Nanobody replacements against a bacterial DUF5615 protein

The surface this nanobody covers on its target, a bacterial DUF5615 domain-containing protein, combines strands, a short loop and parts of the neighboring helices. It is rich in lysine and arginine, with several hydrophobic side chains among them.

Target sequence: MIIADENIDHSLILSIRNLGIEVYSVYESNRGIRDETVIESSRNPPRVILTEDKDFGEWVFAHNVKGISVLFLRYHFKETEAMREVLINLLTERLAELVGCFTTITIQKIRTRRID

Starting nanobody sequence: EVQLVESGGGVVQPGGSLRLSCAASGFTFSEFAMEWVRQAPGKGPEWVSSIEGDTDLILYADSVKGRFTISRDNSKNTLYLQMNSLRPEDTALYYCARQEQYDLKTGEYSPEYSSQGTLVTVSS

Here is the predicted structure of the unmutated complex.
């Protein structure tokens, strides 16, 4: 299960849902909620947080928020199609490996850091 | 061969400052995110700070925020940690690390690599 921050491109959300993965979209359901609420919504049921907001790095590393999983996308808007392909391949093959990790994704590289 | 060699540790009084350096070789430094980690005696590793290769994302643990500054010089393949307002609880073995990375263009996997560490002792 995934919770997508309100700024995630809707075409990415649709592509993830087409894999059969449940996505709770903040944009669709609960616009303007605070990061703390997104974090709490990722705990029960457990959801991977999908975001483009570097503030989630602050929550994990600076404020020591534990027990969450973050997928942090960094890409230019012209790269959306390439990012879709990277994201779909990653989620198809490695979704379980993202649990408990802060994972940074560009169209060129995937970087992983365990949160705990 | 990947190498990370740190320097700048030592003994300092509370309130003092130190600057750690980490010289990197054997890989394209600018392509990797780097971090500082510390380990106090008898304790597990504690992440301190990280910086990405393009310096776009810099993060600090709350315990050091406002006192420590991470930086890098890609032209010198060197990572830095400026430590100000040091406290006895900052006493630890400090080491730098290269984050693990999967390169999507080449398919190359680069595992995490950590240096040996330099001791920082903060005491009267």
């Amino acid at each position: 299960m995934i919770i997508a921050d309100e700024n995630i491109d809707h075409s990415l959300i649709l592509s993830i849902r087409n894999l059969g993965i449940e996505v709770y979209s903040v944009y669709e359901s609960n616009r303007g909620i605070r990061d703390e609420t997104v974090i709490e919504s990722s705990r029960n049921p457990p959801r991977v947080i999908l975001t483009e907001d570097k503030d989630f790095g602050e929550w994990v590393f600076a404020h020591n928020v534990k027990g969450i999983s973050v997928l942090f996308l960094r890409y230019h808007f012209k790269e959306t199609e390439a990012m879709r392909e990277v994201l779909i391949n990653l989620l198809t093959e490695r979704l379980a490996e993202l649990v408990g990790c802060f994972t940074t994704i560009t169209i060129q590289k995937i970087r992983t850091r365990r949160i705990d | 061969e990947v190498q990370l060699v740190e320097s700048g540790g030592g003994v300092v009084q509370p309130g003092g400052s130190l600057r750690l350096s980490c010289a990197a070789s054997g890989f394209t430094f600018s392509e990797f995110a780097m971090e500082w980690v510390r380990q106090a005696p008898g304790k597990g590793p504690e992440w301190v700070s990280s910086i990405e290769g393009d310096t776009d994302l810099i993060l600090y643990a709350d315990s050091v925020k406002g006192r420590f500054t991470i930086s890098r010089d890609n032209s010198k393949n060197t990572l830095y940690l400026q430590m100000n307002s040091l406290r006895p609880e900052d006493t630890a073995l400090y080491y730098c690390a290269r984050q693990e990375q999967y390169d999507l263009k080449t398919g190359e996997y680069s595992p995490e690599y950590s240096s040996q560490g330099t001791l920082v002792t903060v005491s009267s």

Residues are numbered sequentially along each chain, not by an antibody scheme. At the start, the binder's third variable loop, CDR3, runs alongside target Q108 to R111. CDR1 also meets target K109 and R111, while CDR2 and the nearby framework reach target F72, R74, R113 and the helix from K54 to H63.

Each candidate makes one or two replacements in the binder and is compared with the best design so far. All structures and effects here are computed predictions, untested by experiment.

Candidate 1. Does the E100G variant gain or lose affinity for the target? Prediction: It loses affinity. Binder E100, in CDR3, only grazes target I110, R111 and T112, yet with glycine the nanobody cannot be placed reliably on the target. Glycine's flexibility may unsettle the loop, though there are no dependable contacts to confirm this. The starting design stays.

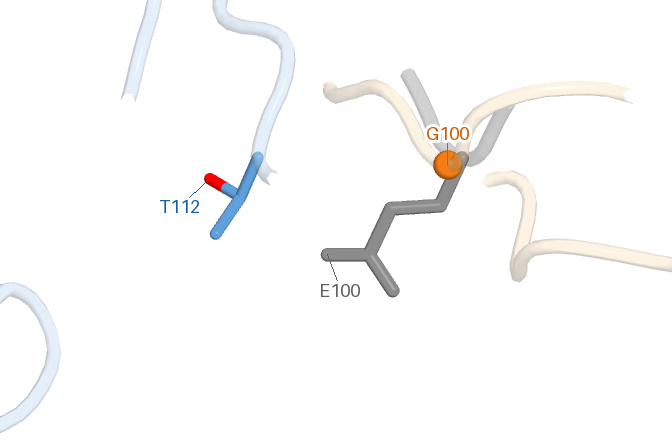
E100G beside target T112, with the old side chain in gray, the new residue in orange and the target in blue. Each close-up shows one of several predicted models, with close polar atoms joined by dashes; the text counts only contacts that most of the models share.

Candidate 2. Do Y102M and D103H compromise binding relative to the best design so far? Prediction: No, the pair roughly matches it. Methionine keeps this CDR3 position's backbone hydrogen bond to target I110, but rests against target R94 where tyrosine rested against I110. Histidine lies against target K109, which aspartate only brushed. These exchanges may offset one another, and neither replacement is kept.

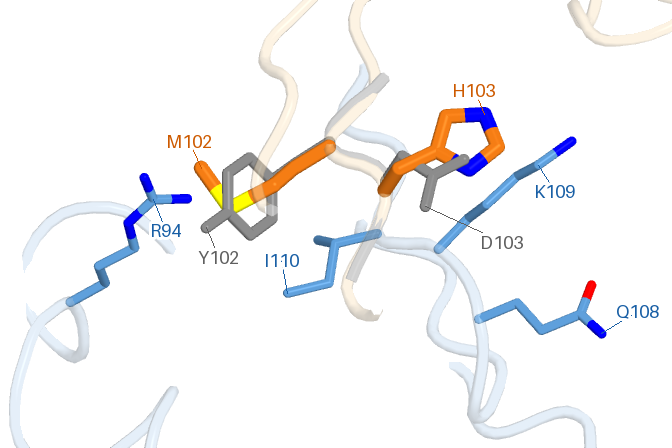
Y102M and D103H with target R94, Q108, K109 and I110.

Candidate 3. Does E31Q weaken binding? Prediction: No, binding looks unaffected. In CDR1, binder E31 uses its backbone to hydrogen-bond with target K109 and R111. Glutamine, similar in size but uncharged, simply sits against K109. The negative charge seems dispensable in this setting, but removing it brings no advantage, so E31 stays.

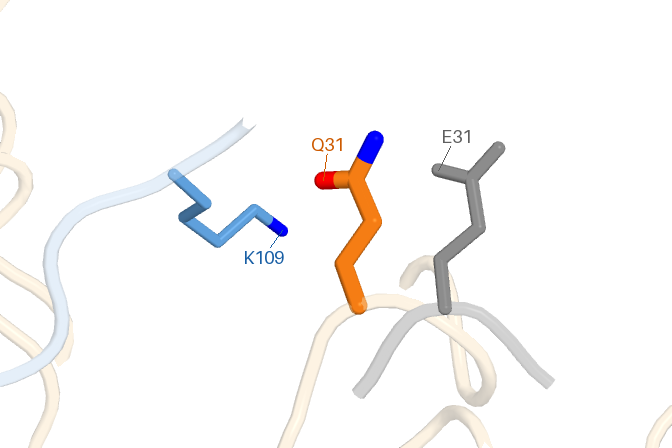
E31Q next to target K109.

Candidate 4. Does the variant with Q99Y and Q101E gain or lose affinity? Prediction: Neither; affinity is about the same. In CDR3, tyrosine 99 leans on target R111 and R113, where glutamine hardly reached R111. Glutamate 101 turns neutral contacts with target K109 and R111 into salt bridges, pairings of opposite charges. However, binder E31 loses its backbone hydrogen bond to R111, and binder L57 leaves target K54. Gains and losses may cancel, and the pair is set aside.

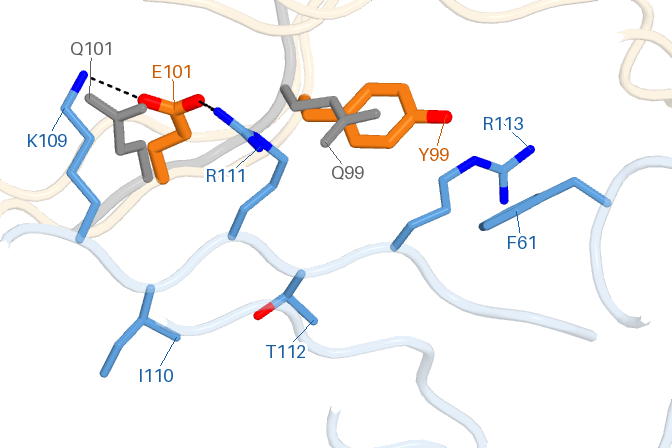
Q99Y and Q101E with target F61 and the strand from K109 to R113.

Candidate 5. Does A33W compromise binding relative to the best design so far? Prediction: No, it comes out about level. Alanine at this CDR1 position already touches target R111, and tryptophan does the same. The much larger ring appears to fit without finding another partner, so alanine remains.

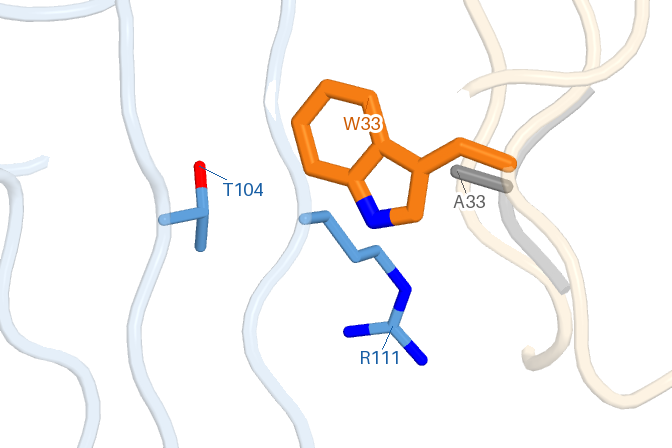
A33W near target T104 and R111.

Candidate 6. Does L104V weaken binding? Prediction: No, it strengthens it. Leucine in CDR3 nestles against target V86, Q108, K109 and I110, and its backbone hydrogen-bonds to that of Q108. Valine preserves all of this and also reaches target I107. Shorter and branched closer to the backbone, it probably fits the target loop more snugly and favors an extended chain. L104V is carried forward.

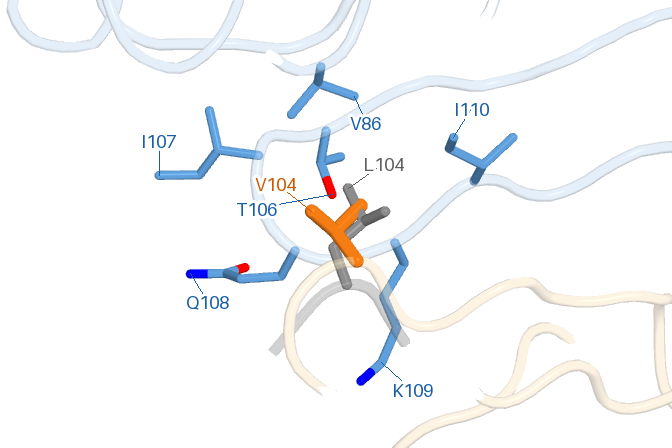
L104V with target V86 and the stretch from T106 to I110.

Candidate 7. Does the variant with E100N and V104E gain or lose affinity? Prediction: It loses affinity. In the best design so far, binder E100 shares a backbone hydrogen bond with target T112, and binder V104 sits among target V86, I107 and I110. The double variant has no reliable bound arrangement. A charge in that hydrophobic patch is a plausible cost, but its effect cannot be separated from the asparagine's. Both are dropped.

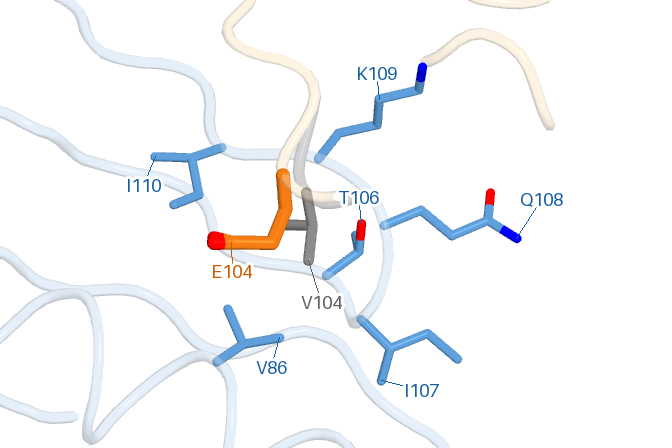
V104E with target V86, I107, Q108, K109 and I110.

Candidate 8. Does E52D compromise binding relative to the best design so far? Prediction: No, it roughly matches it. Binder E52, in CDR2, forms a salt bridge with target R74. The shorter aspartate gives this up and only skims target R111, while binder D54 gains a salt bridge to R111. One charge pair may be standing in for another. E52 is retained.

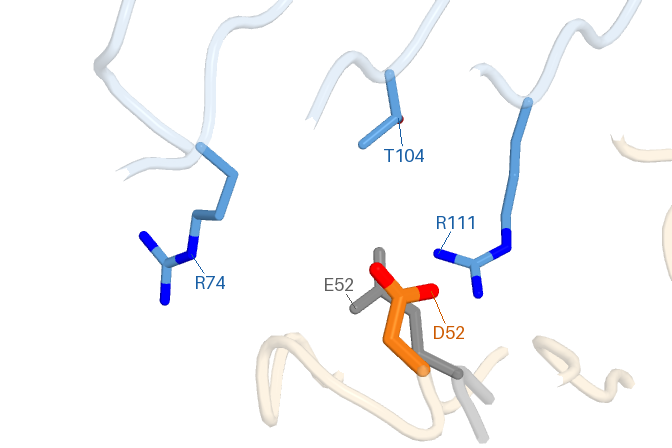
E52D with target R74, T104 and R111.

Candidate 9. Do Q101E and Y102T weaken binding? Prediction: No, together they strengthen it. Glutamate still lies against target K109 and R111, and now forms salt bridges with both. Threonine keeps the backbone hydrogen bond to target I110 without tyrosine's packing, and binder E35 stops pressing against target R113. Charge matching is an attractive explanation, but Q101E brought no net gain alongside Q99Y, so the credit belongs to the pair. Both join V104 in the best design so far.

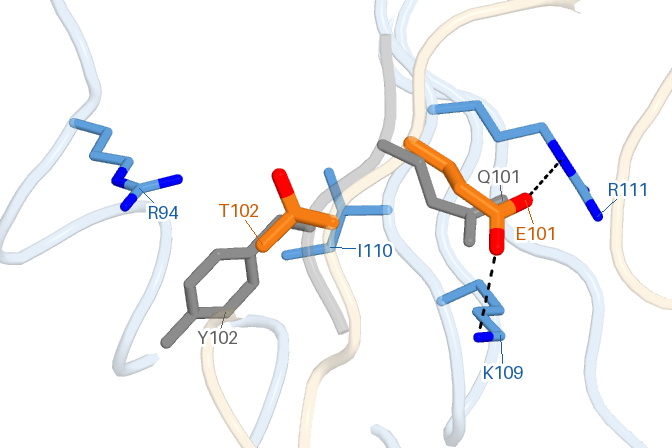
Q101E and Y102T with target R94, K109, I110 and R111.

Candidate 10. Does the variant with T102A and D103N gain or lose affinity? Prediction: It loses affinity. Alanine preserves the backbone bond to target I110. Binder D103, however, now has a salt bridge to target K109, whereas neutral asparagine merely brushes target Q108. Binder E31 loses its bridge to K109 too. Poorer charge pairing around that lysine may explain the decline, although alanine could contribute. Neither is kept.

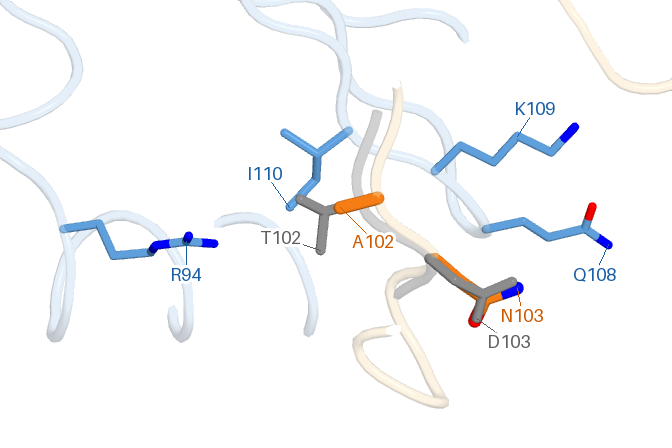
T102A and D103N with target R94, Q108, K109 and I110.

Candidate 11. Do T55D and T102I compromise binding relative to the best design so far? Prediction: Yes, they compromise it. Binder position 55, in CDR2, has no lasting contact with the target as either threonine or aspartate. Isoleucine 102 makes the same backbone bond to target I110 as threonine. The contacts leave this loss unexplained, and both threonines stay.

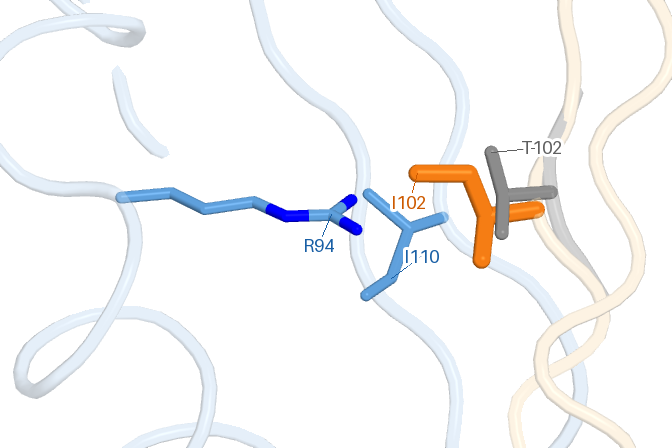
T102I near target R94 and I110.

Candidate 12. Does E101P weaken binding? Prediction: Yes, by a large margin. Binder E101 lies against target K109 and R111 and pairs with both charges. With proline, no trustworthy bound structure emerges. Proline removes the charge and restricts the backbone, and either change could disrupt the way CDR3 follows the target strand. E101 stays.

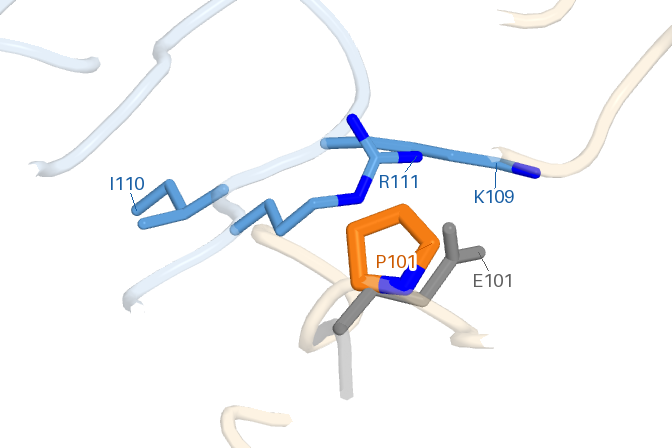
E101P facing target K109, I110 and R111.

Candidate 13. Does the L57W variant gain or lose affinity for the target? Prediction: It gains affinity. Leucine in CDR2 touches target K54 and F72, and tryptophan extends that coverage to target G57 and F102. Its broad ring likely suits a patch formed by phenylalanines and the space beside a glycine. Elsewhere, binder E100 gains a hydrogen bond to the backbone of target T112, while binder W47 loses touch with target R113. L57W is carried forward.

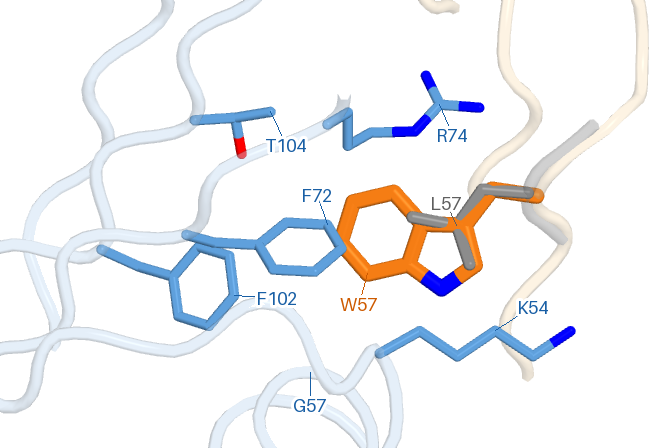
L57W among target K54, G57, F72, R74, F102 and T104.

Candidate 14. Does F32Q compromise binding relative to the best design so far? Prediction: Yes, severely. Binder F32, in CDR1, makes only glancing contact with target R111, and glutamine has no steady partner on the target. The larger changes lie elsewhere: binder E52 no longer rests on target R74, binder E100 loses its hydrogen bond to target T112, and binder D103 loses its salt bridge to target K109. This suggests that the phenylalanine supports the binding loops from within. It is retained.

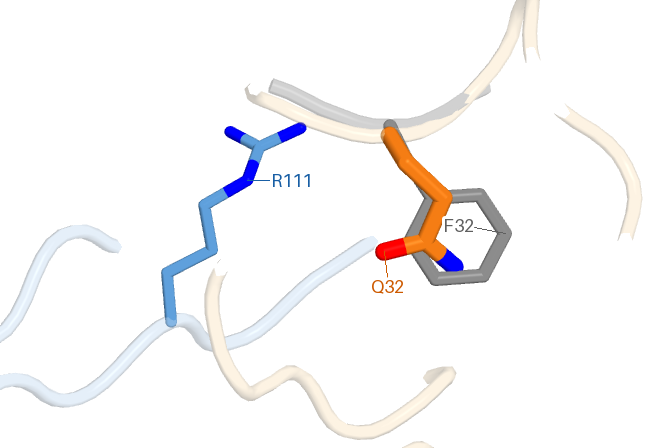
F32Q near target R111.

Candidate 15. Does L59I weaken binding? Prediction: Yes, it does. At this position just past CDR2, both side chains lie against G57 and E58 of the target helix. Binder W47 regains contact with target R113, while binder D62 loses contact with target A62. Isoleucine's different branching may shift the fit along the helix, but the contacts offer no clear cause. Leucine stays.

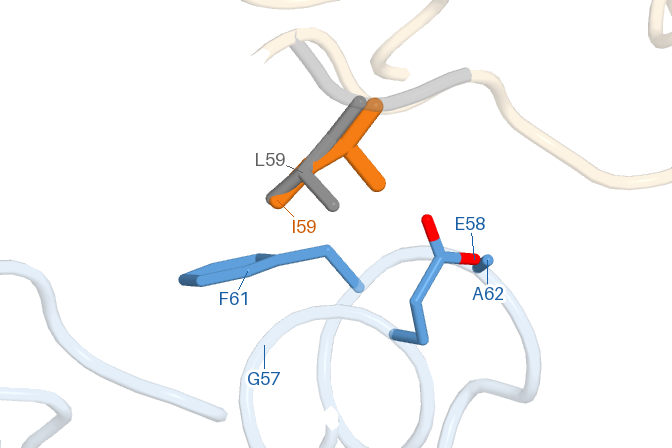
L59I with target G57, E58, F61 and A62.

Candidate 16. Does the variant with E100P and T102Y gain or lose affinity? Prediction: It loses a great deal. Binder E100 rests on target T112 and hydrogen-bonds to its backbone, while proline only grazes target R111 and T112. Tyrosine keeps the backbone bond to target I110 and adds packing there, but binder E31 loses its backbone bond to R111. Proline may distort CDR3, though this pair does not isolate its effect. Both are discarded.

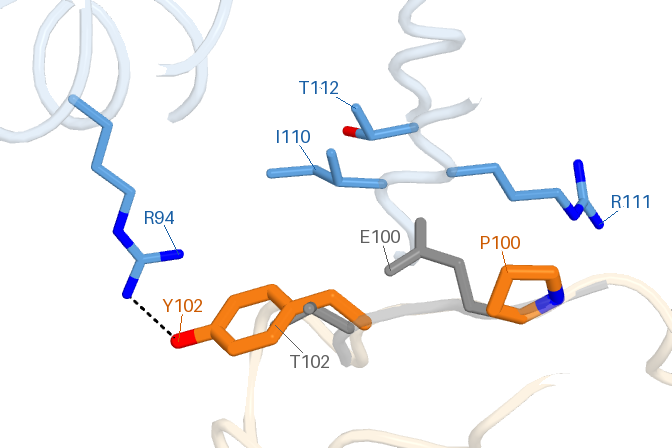
E100P and T102Y with target R94, I110, R111 and T112.

Candidate 17. Do T102I and V104L compromise binding relative to the best design so far? Prediction: Yes, greatly. Both positions keep their backbone bonds, to target I110 and Q108 respectively, but leucine misses target I107. Binder E31 trades its salt bridge with target K109 for a backbone hydrogen bond, binder E52 stops resting on target R74, and binder E100 loses its bond to target T112. Renewed contact between binder W47 and target R113 apparently cannot compensate. Neither replacement is kept.

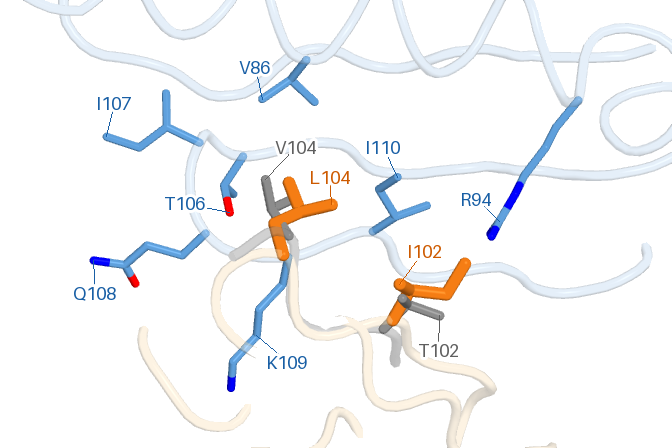
T102I and V104L with target V86, R94 and T106 through I110.

Candidate 18. Do F32Y and W57L weaken binding? Prediction: Yes, sharply. Tyrosine 32, like phenylalanine, scarcely reaches target R111. Leucine 57 touches target K54 and R74 but gives up target G57, F72 and F102, and binder E52 loses its packing against R74. Uncovering the aromatic patch is a likely cost, consistent with candidate 13, though tyrosine's added hydroxyl may also matter. F32 and W57 remain.

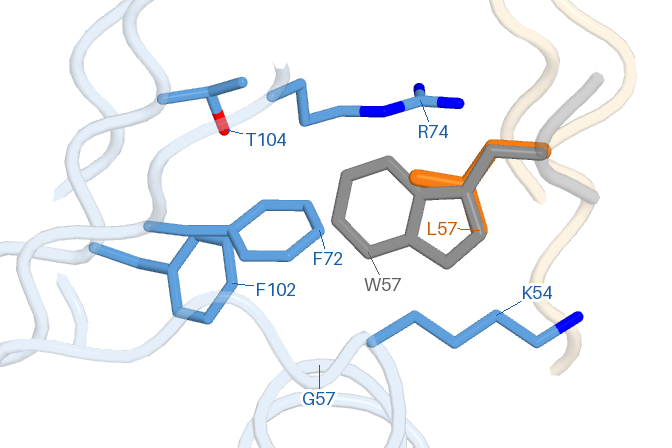
W57L with target K54, G57, F72, R74, F102 and T104.

Candidate 19. Does the V104L variant gain or lose affinity for the target? Prediction: It suffers a large loss. Leucine again keeps the backbone bond to target Q108 but misses target I107. Binder E31 and D103 both lose their salt bridges to target K109, with E31 making a backbone hydrogen bond there instead. Since this is the only replacement, it suggests that a slightly longer side chain can disturb the surrounding charge pairs as well as the local fit. Valine stays.

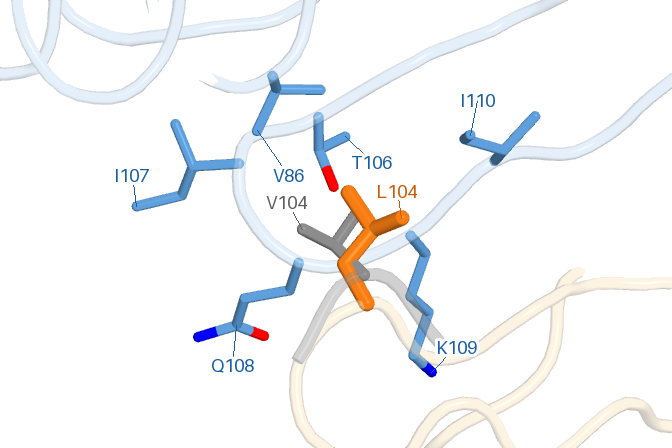
V104L with target V86 and the stretch from T106 to I110.

The best design overall is candidate 13, which carries L57W, Q101E, Y102T and L104V. It is predicted to bind far better than the starting design, with moderate confidence in the modelled interface.

Final nanobody sequence: EVQLVESGGGVVQPGGSLRLSCAASGFTFSEFAMEWVRQAPGKGPEWVSSIEGDTDWILYADSVKGRFTISRDNSKNTLYLQMNSLRPEDTALYYCARQEETDVKTGEYSPEYSSQGTLVTVSS

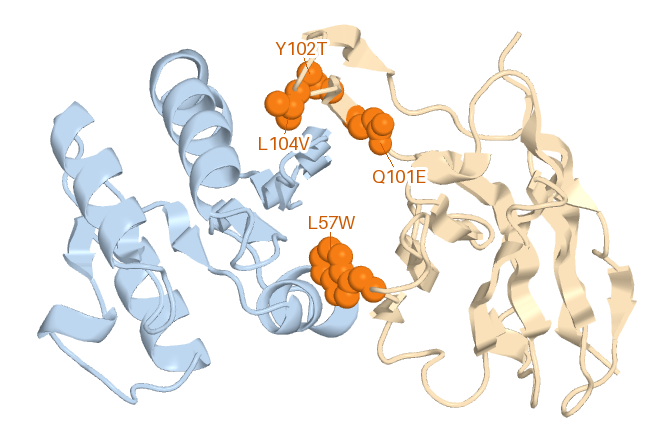
The whole final complex, with the target in pale blue, the binder in pale orange and the side chains that differ from the start as orange spheres.

For this target, the predictions favor a CDR3 that follows the target's backbone and answers its positive charges. Binder positions 102 and 104 make backbone hydrogen bonds to target I110 and Q108, and binder E100 bonds to the backbone of target T112. Acidic side chains at binder 101 and 103 pair with target K109, and E101 also pairs with target R111. Glutamate 101 is favored in combination with a small, polar threonine at 102. Binder E31, E35 and E52 extend the charge network across target K109, R113, R74 and R111, although E31Q and E52D are tolerated in the designs where they appear.

At the hydrophobic patches, the predictions favor a close match in size: compact valine at binder 104 beside target V86, I107 and I110, and broad tryptophan at binder 57 over target F72 and F102. Along the target helix, leucine is preferred to isoleucine at binder 59, with binder W47, D62 and K65 supplying further contacts. Phenylalanine is favored at binder 32 despite hardly meeting the target.

The changes to avoid, on these predictions, are glycine at binder 100, proline at 101, leucine at 104 and glutamine at 32. Proline or asparagine at 100, isoleucine at 102, asparagine in place of the acid at 103 and a charge at 104 also look unfavorable, though each appears only alongside another replacement.